An aspartate on one of the target's helices, cradled by backbone hydrogen bonds from the binder's CDR2 loop, is the most distinctive residue of this site. The target is a response regulator transcription factor from Alistipes, and the binder is a 122-residue nanobody. Every structure and binding outcome here comes from computation rather than experiment.

Target sequence: MTTNDCIILYVEDDEDIAELNIRWFDEQGYEMVYARTGAEAIGAFGKVAPDIVLLDIMLPDTTGFEVCKRMQEIDEDVPVIFLTSLSDSRNAIKGLQSGAYDYIRKDTDLPEIEMRLKAILARTGYNNVVRITDACYVDSRKMTIVVQDKAYKVGGRHIQLLKLLLQRKNHICERDFLTTKIWGDNLINADIYLNQSICTLRRILSADKRLKLKTFRNTGVILEIDR

Starting nanobody: EVKLVESGGGLVQPGGSLRLSCAASGFTFSDYSMAWYRQTPGKQRDLVADILLGGGINYGDSVKGRFTISRDNTKNTVYLQMNSLKPEDTAVYYCTATNIRGMTRRERRESWGQGTQVTVSS

Structure prediction before any mutation:
Amino acid sequence: MTTNDCIILYVEDDEDIAELNIRWFDEQGYEMVYARTGAEAIGAFGKVAPDIVLLDIMLPDTTGFEVCKRMQEIDEDVPVIFLTSLSDSRNAIKGLQSGAYDYIRKDTDLPEIEMRLKAILARTGYNNVVRITDACYVDSRKMTIVVQDKAYKVGGRHIQLLKLLLQRKNHICERDFLTTKIWGDNLINADIYLNQSICTLRRILSADKRLKLKTFRNTGVILEIDR
Amino acid sequence: EVKLVESGGGLVQPGGSLRLSCAASGFTFSDYSMAWYRQTPGKQRDLVADILLGGGINYGDSVKGRFTISRDNTKNTVYLQMNSLKPEDTAVYYCTATNIRGMTRRERRESWGQGTQVTVSS
């Protein structure tokens, strides 16, 4: 993944610090989305779907901890990194206990911050473009699956299903796991919706011979990837 | 439309002084950070000095201690006082303005003036 594909939501109320950091990251090729308050950050988060959030703890309208909590209610998987001038170890522990992926001092060298950001993105697999094969990938931002240079517009449920299958590639995903994860526990017609989604994905993926989407009646679904 | 007009350049002997001015219009001046860049032919533009929205000031290493940036929000003008000028200070000097409060990169794009020539020669 190149830096040009990475959206960073950067939340910082000190405009001078923000200007310097934004300039640096813009020059590295990141797409910086800047918010000055917790309210601005939450609004931008729902609109932009960032790959990672760099978040100040001390904000004029709320704390970074509360912002992180609200963002995780929208997308529990998004990585959040706190940036702060506070060096107290108790604050670092509290930050990590709130679900943040890292807690970094603002005076940390910018190249080191970038290195930690890249390591988190690589470790978590969180990104907007997920490659399946050299000819097939998923673009969550565009809501498309691309196979052999042909793009297919799909719904969010199709993308969720495909990502779950990819996480367990070459192993069976049980139907109850898939339906619960995508539609929740109480959706009466989830099996029908799962079958429809599998049919759609099988048709789309069929152009790449290395991909096989197999169904085991009443048991599960497997995405096999042949090298 | 953001408009930036530089003035005050000219020919000066080594050790001399010049004061550059940049008159700004078409935007709320107090909402923008301002900077001076310079460029010699065939080279990249280098940051000379900036004055950030919150009042922070930065200088390039080669001009630190000799140049002073300031701004006057009542006149919508940024200044660059250049003292102890050296031949290596010869360049076209550009004024820039940035709306750092823009949420996206497009909203934060720098605006550039036409530039003013400074020549330091014996």

Numbering runs sequentially along each chain and follows no antibody scheme. The aspartate is target D16, on an acidic face that also includes D14, E15, E19 and D26. All mutations are in the binder, and each mutant is compared with the incumbent, the best design so far.

The first mutant combines L52M and G56T in CDR2. L52 rests against target D16, E19 and L20, while G56 hydrogen-bonds to D16 through its backbone. Swapping in the pair is predicted to make the nanobody a stronger binder, and both are carried forward. M52 touches the same residues as the leucine, and T56 keeps the backbone bond while adding packing and a side-chain hydrogen bond to D16. That extra hold may explain the gain, but neither mutation is tested alone.

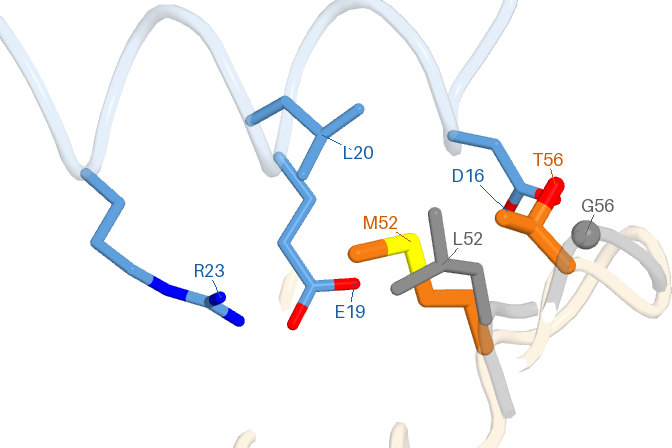
L52M and G56T beside target D16, E19, L20 and R23, with old side chains in gray, new ones in orange and target residues in blue. Throughout, dashed lines are the polar contacts of just the one model drawn; the text goes by what most predictions agree on, which may be fewer bonds.

R105Y changes a CDR3 arginine that lies against target D26, forms a salt bridge with it and hydrogen-bonds to the backbone of Y30. With this mutation, predicted affinity falls, so R105 stays. The tyrosine only grazes D26 and M32. A neutral, rigid ring probably suits this acidic spot less well than a flexible, positive side chain.

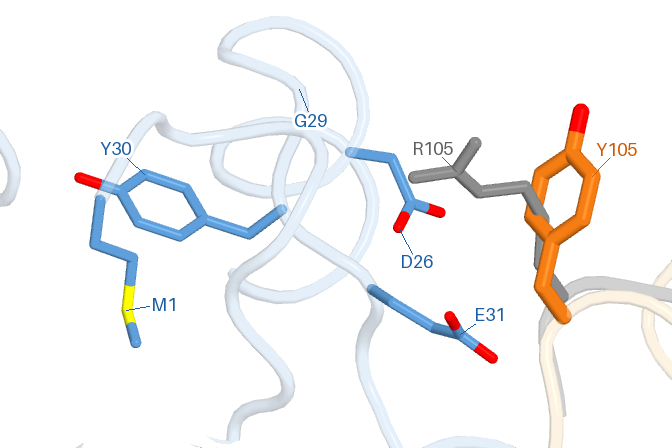
R105Y with target D26, G29, Y30 and E31.

S33N alters the CDR1 serine that hydrogen-bonds to target E19. Assuming the binder acquires it, the complex is expected to be far less stable, and the serine is retained. The mutant cannot be placed on the target with confidence, so there are no new contacts to read. Perhaps a small hydroxyl fits beside E19 where a longer amide cannot.

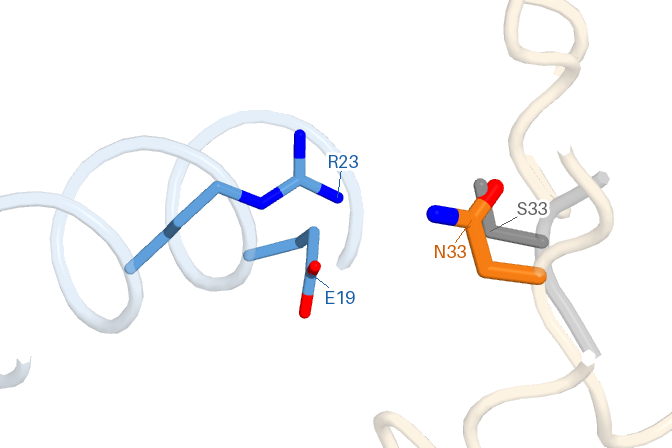
S33N near target E19 and R23.

M103P replaces a CDR3 methionine that sits against target V33 and A44 and pairs backbone to backbone with Y34 on a strand. As a result, predicted affinity is lost, and the incumbent stands. The proline makes only glancing contact with M32, V33 and Y34. Its short ring likely cannot reach the hydrophobic patch that methionine covers.

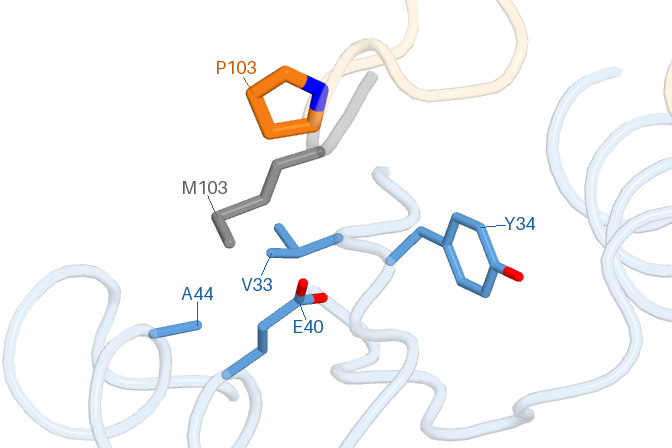
M103P with target V33, Y34, E40 and A44.

M52R puts a charge in place of the methionine lying across target D16, E19 and L20. The predicted verdict on affinity is a steep decline from the incumbent, which keeps M52. No reliable binding arrangement emerges. Despite the nearby acids, my reading is that this position needs nonpolar packing against the helix and has trouble accommodating a guanidinium group.

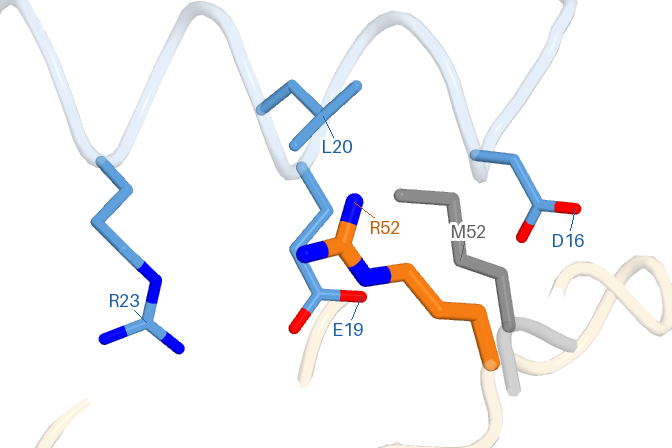
M52R beside target D16, E19, L20 and R23.

G54R adds a side chain to a CDR2 glycine whose contact is a backbone hydrogen bond to target D16. Introduced into this binder, it is a predicted improvement for binding and joins the incumbent. R54 keeps that bond, packs against D14 and D16, forms salt bridges with D14 and E15, and hydrogen-bonds to the backbone of D13. Elsewhere in the binder, G55 picks up a backbone bond to D16, while R101 loses its packing against E15 and R108 its salt bridge to D26. Bringing a positive charge into the acidic cluster seems to outweigh those losses.

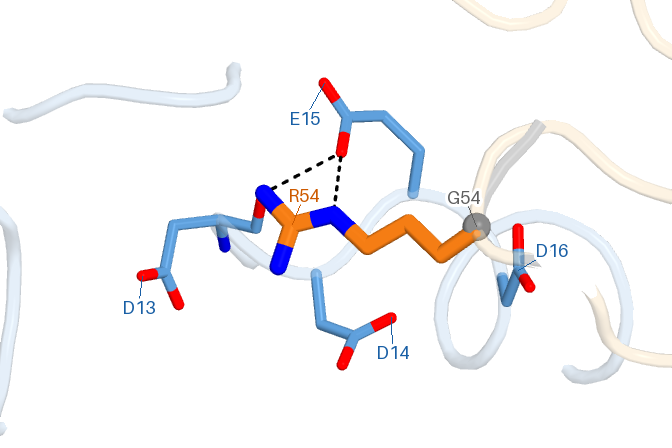
G54R with target D13, D14, E15 and D16.

I100P changes a CDR3 isoleucine that leans on target E15 and E19. Swapping in proline should, by the prediction, leave a stronger binder, so this mutant becomes the incumbent. P100 touches only E19, and the contacts do not explain the gain. Proline may help hold the loop in its bound shape.

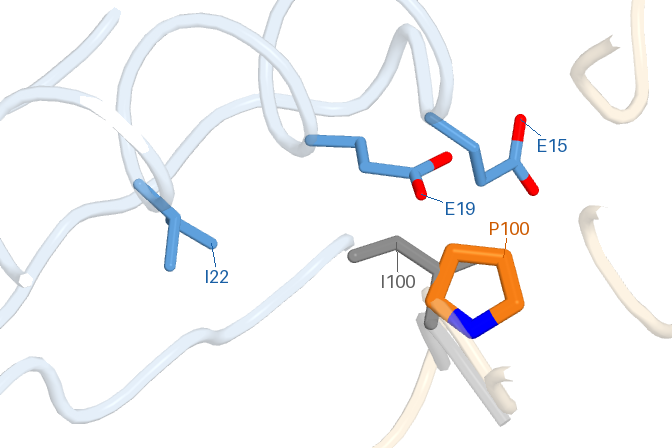
I100P near target E15, E19 and I22.

R54W replaces the arginine that, in the current incumbent, packs against target D14 and D16, pairs with the charge of E15 and bonds to D16 through its backbone. With tryptophan there, computed affinity falls sharply, and R54 stays. The modelled complex is too uncertain to interpret. A bulky, uncharged ring is presumably a poor partner for clustered carboxylates.

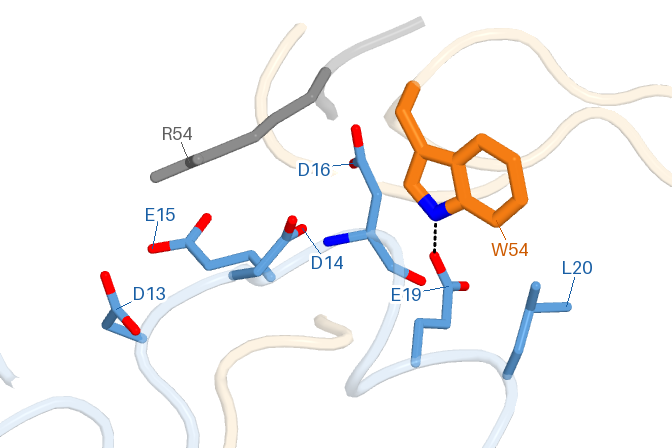
R54W with target D13, D14, E15, D16, E19 and L20.

T104S removes a methyl group from a CDR3 threonine that only brushes target M32. If the binder takes this mutation, the complex is predicted to be less stable, so T104 is kept. Serine brushes M32 in the same way, leaving the contacts with no explanation to offer. Threonine's branching might support the loop's conformation.

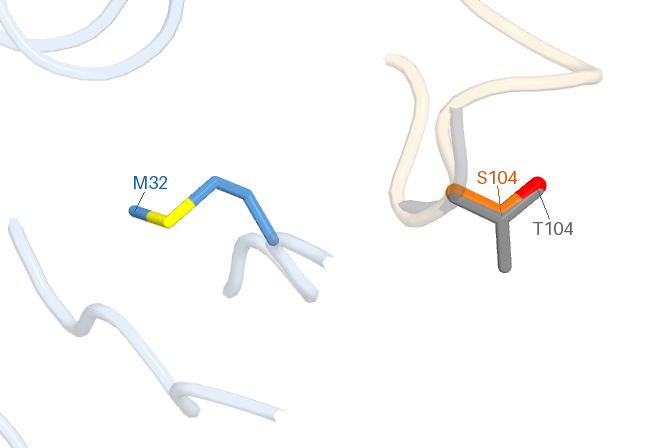
T104S beside target M32.

M52T shortens the side chain that covers target D16, E19 and L20. As a result, a great deal of predicted affinity is lost, and the incumbent is unchanged. No dependable pose is found for this mutant. Threonine is short and polar where arginine is long and charged, so together they suggest a need for both reach and hydrophobicity, which leucine and methionine supply.

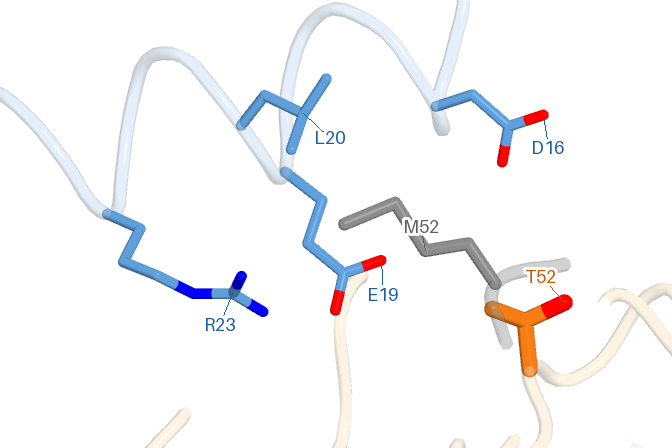
M52T with target D16, E19, L20 and R23.

R105K exchanges one positive residue for another, where arginine forms a salt bridge with target D26 and bonds to the backbone of Y30. The affinity prediction shows no real departure from the incumbent, which retains R105. Lysine makes only faint contact with D26 and M32, much as tyrosine does, yet costs about nothing. This suggests that positive charge in the area matters more than arginine's exact bonds.

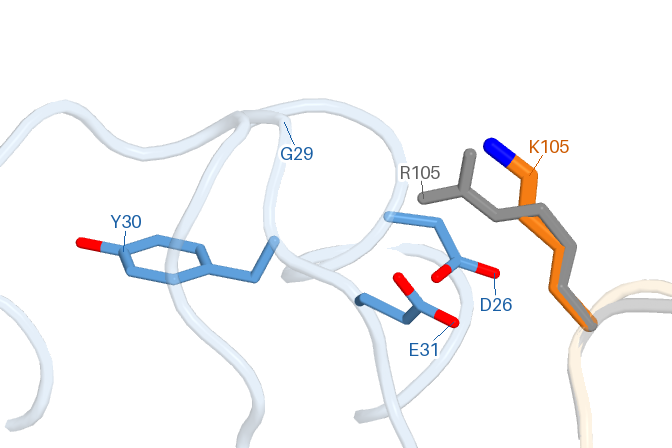
R105K near target D26, G29, Y30 and E31.

M103P is now made in the incumbent carrying R54 and P100, where the methionine still covers target V33 and A44 and pairs with the backbone of Y34. Introduced here, it is a predicted setback for binding, and M103 stays. This time proline keeps the backbone bond to Y34, and binder R108 regains its salt bridge to D26. What both proline mutants lack is the packing against V33 and A44, which makes that loss the likelier cause.

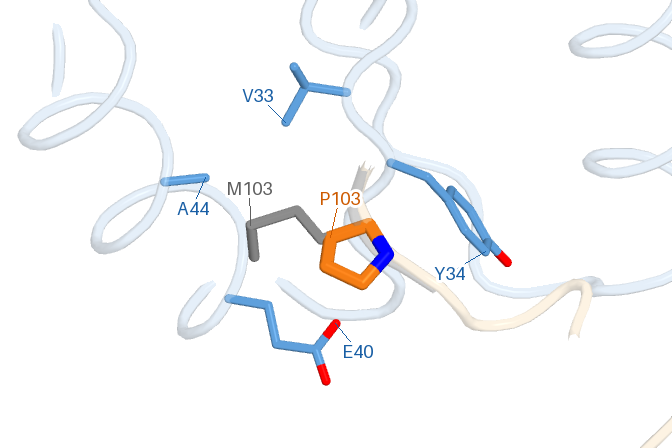
M103P among target V33, Y34, E40 and A44.

L53I and R54P come together in CDR2. L53 rests on target E15, R54 packs against D14 and D16 and forms a salt bridge with E15, and both backbones bond to D16. Swapping in the pair is expected to leave a far weaker binder, so neither is kept. The mutant has no trustworthy placement on the target. Proline removes both the charge and a backbone NH, and a beta-branched isoleucine could strain the turn, but their effects cannot be separated.

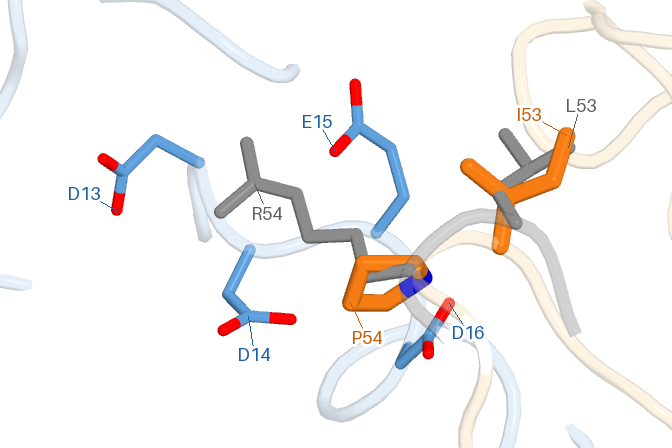
L53I and R54P, laid onto the earlier design's pose, with target D13, D14, E15 and D16.

R101Y changes a CDR3 arginine that lies against target E15 and R36, forming a salt bridge with the former while close to the like charge of the latter. With this mutation, predicted affinity drops steeply, and R101 is retained. Tyrosine still packs against both, but the salt bridge is gone, and binder L53 and P100 lose their packing against E15 and E19, respectively. The attraction to E15 appears to be worth more than any relief from repulsion by R36.

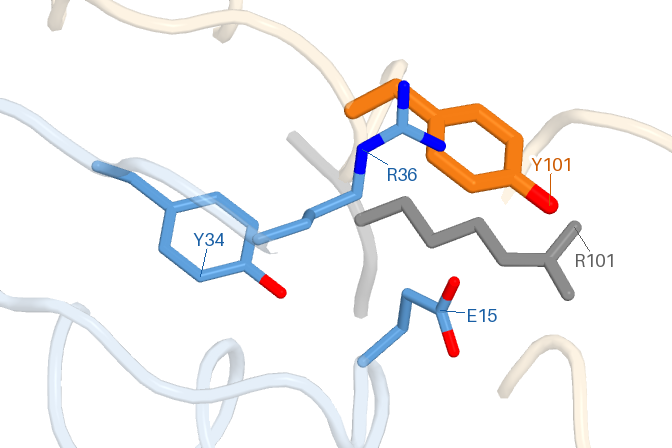
R101Y with target E15, Y34 and R36.

The best design overall carries L52M, G54R, G56T and I100P. It is predicted to bind far better than the starting nanobody, and its interface is modelled with confidence.

Final nanobody: EVKLVESGGGLVQPGGSLRLSCAASGFTFSDYSMAWYRQTPGKQRDLVADIMLRGTINYGDSVKGRFTISRDNTKNTVYLQMNSLKPEDTAVYYCTATNPRGMTRRERRESWGQGTQVTVSS

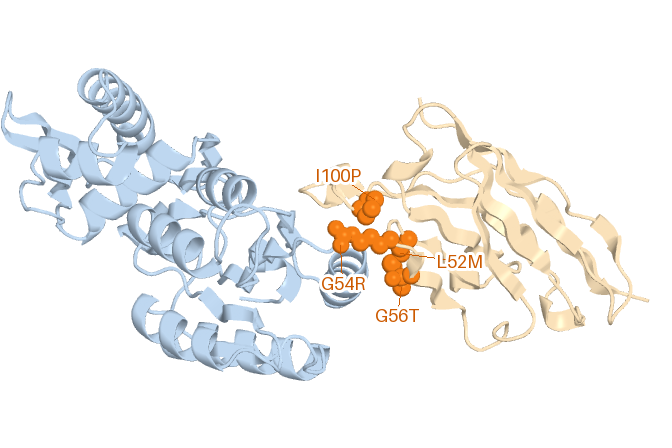
The whole final complex, with the target in pale blue, the binder in pale orange and the side chains that differ from the start as orange spheres.

For this target, the predictions favor a CDR2 turn whose backbone, from binder position 53 to 56, hydrogen-bonds to target D16. They favor a sizeable hydrophobic side chain at 52 against D16, E19 and L20, with methionine there and threonine at 56 supported as a pair. Positive charge belongs where it can meet the target's acids: arginine at 54 and 101 near E15, and arginine or lysine at 105 near D26. The preferred binder also has serine at 33 for E19, proline at 100, threonine at 104, and methionine at 103 to cover V33 and A44. Binder D50 pairs with target R23, and binder R108 contacts I22 and the backbone of M32, though neither position is varied here.

The predictions disfavor aromatic rings in place of the arginines at 54, 101 and 105, a charged or short polar residue at 52, asparagine at 33, proline at 103, serine at 104, and the combination of isoleucine at 53 with proline at 54.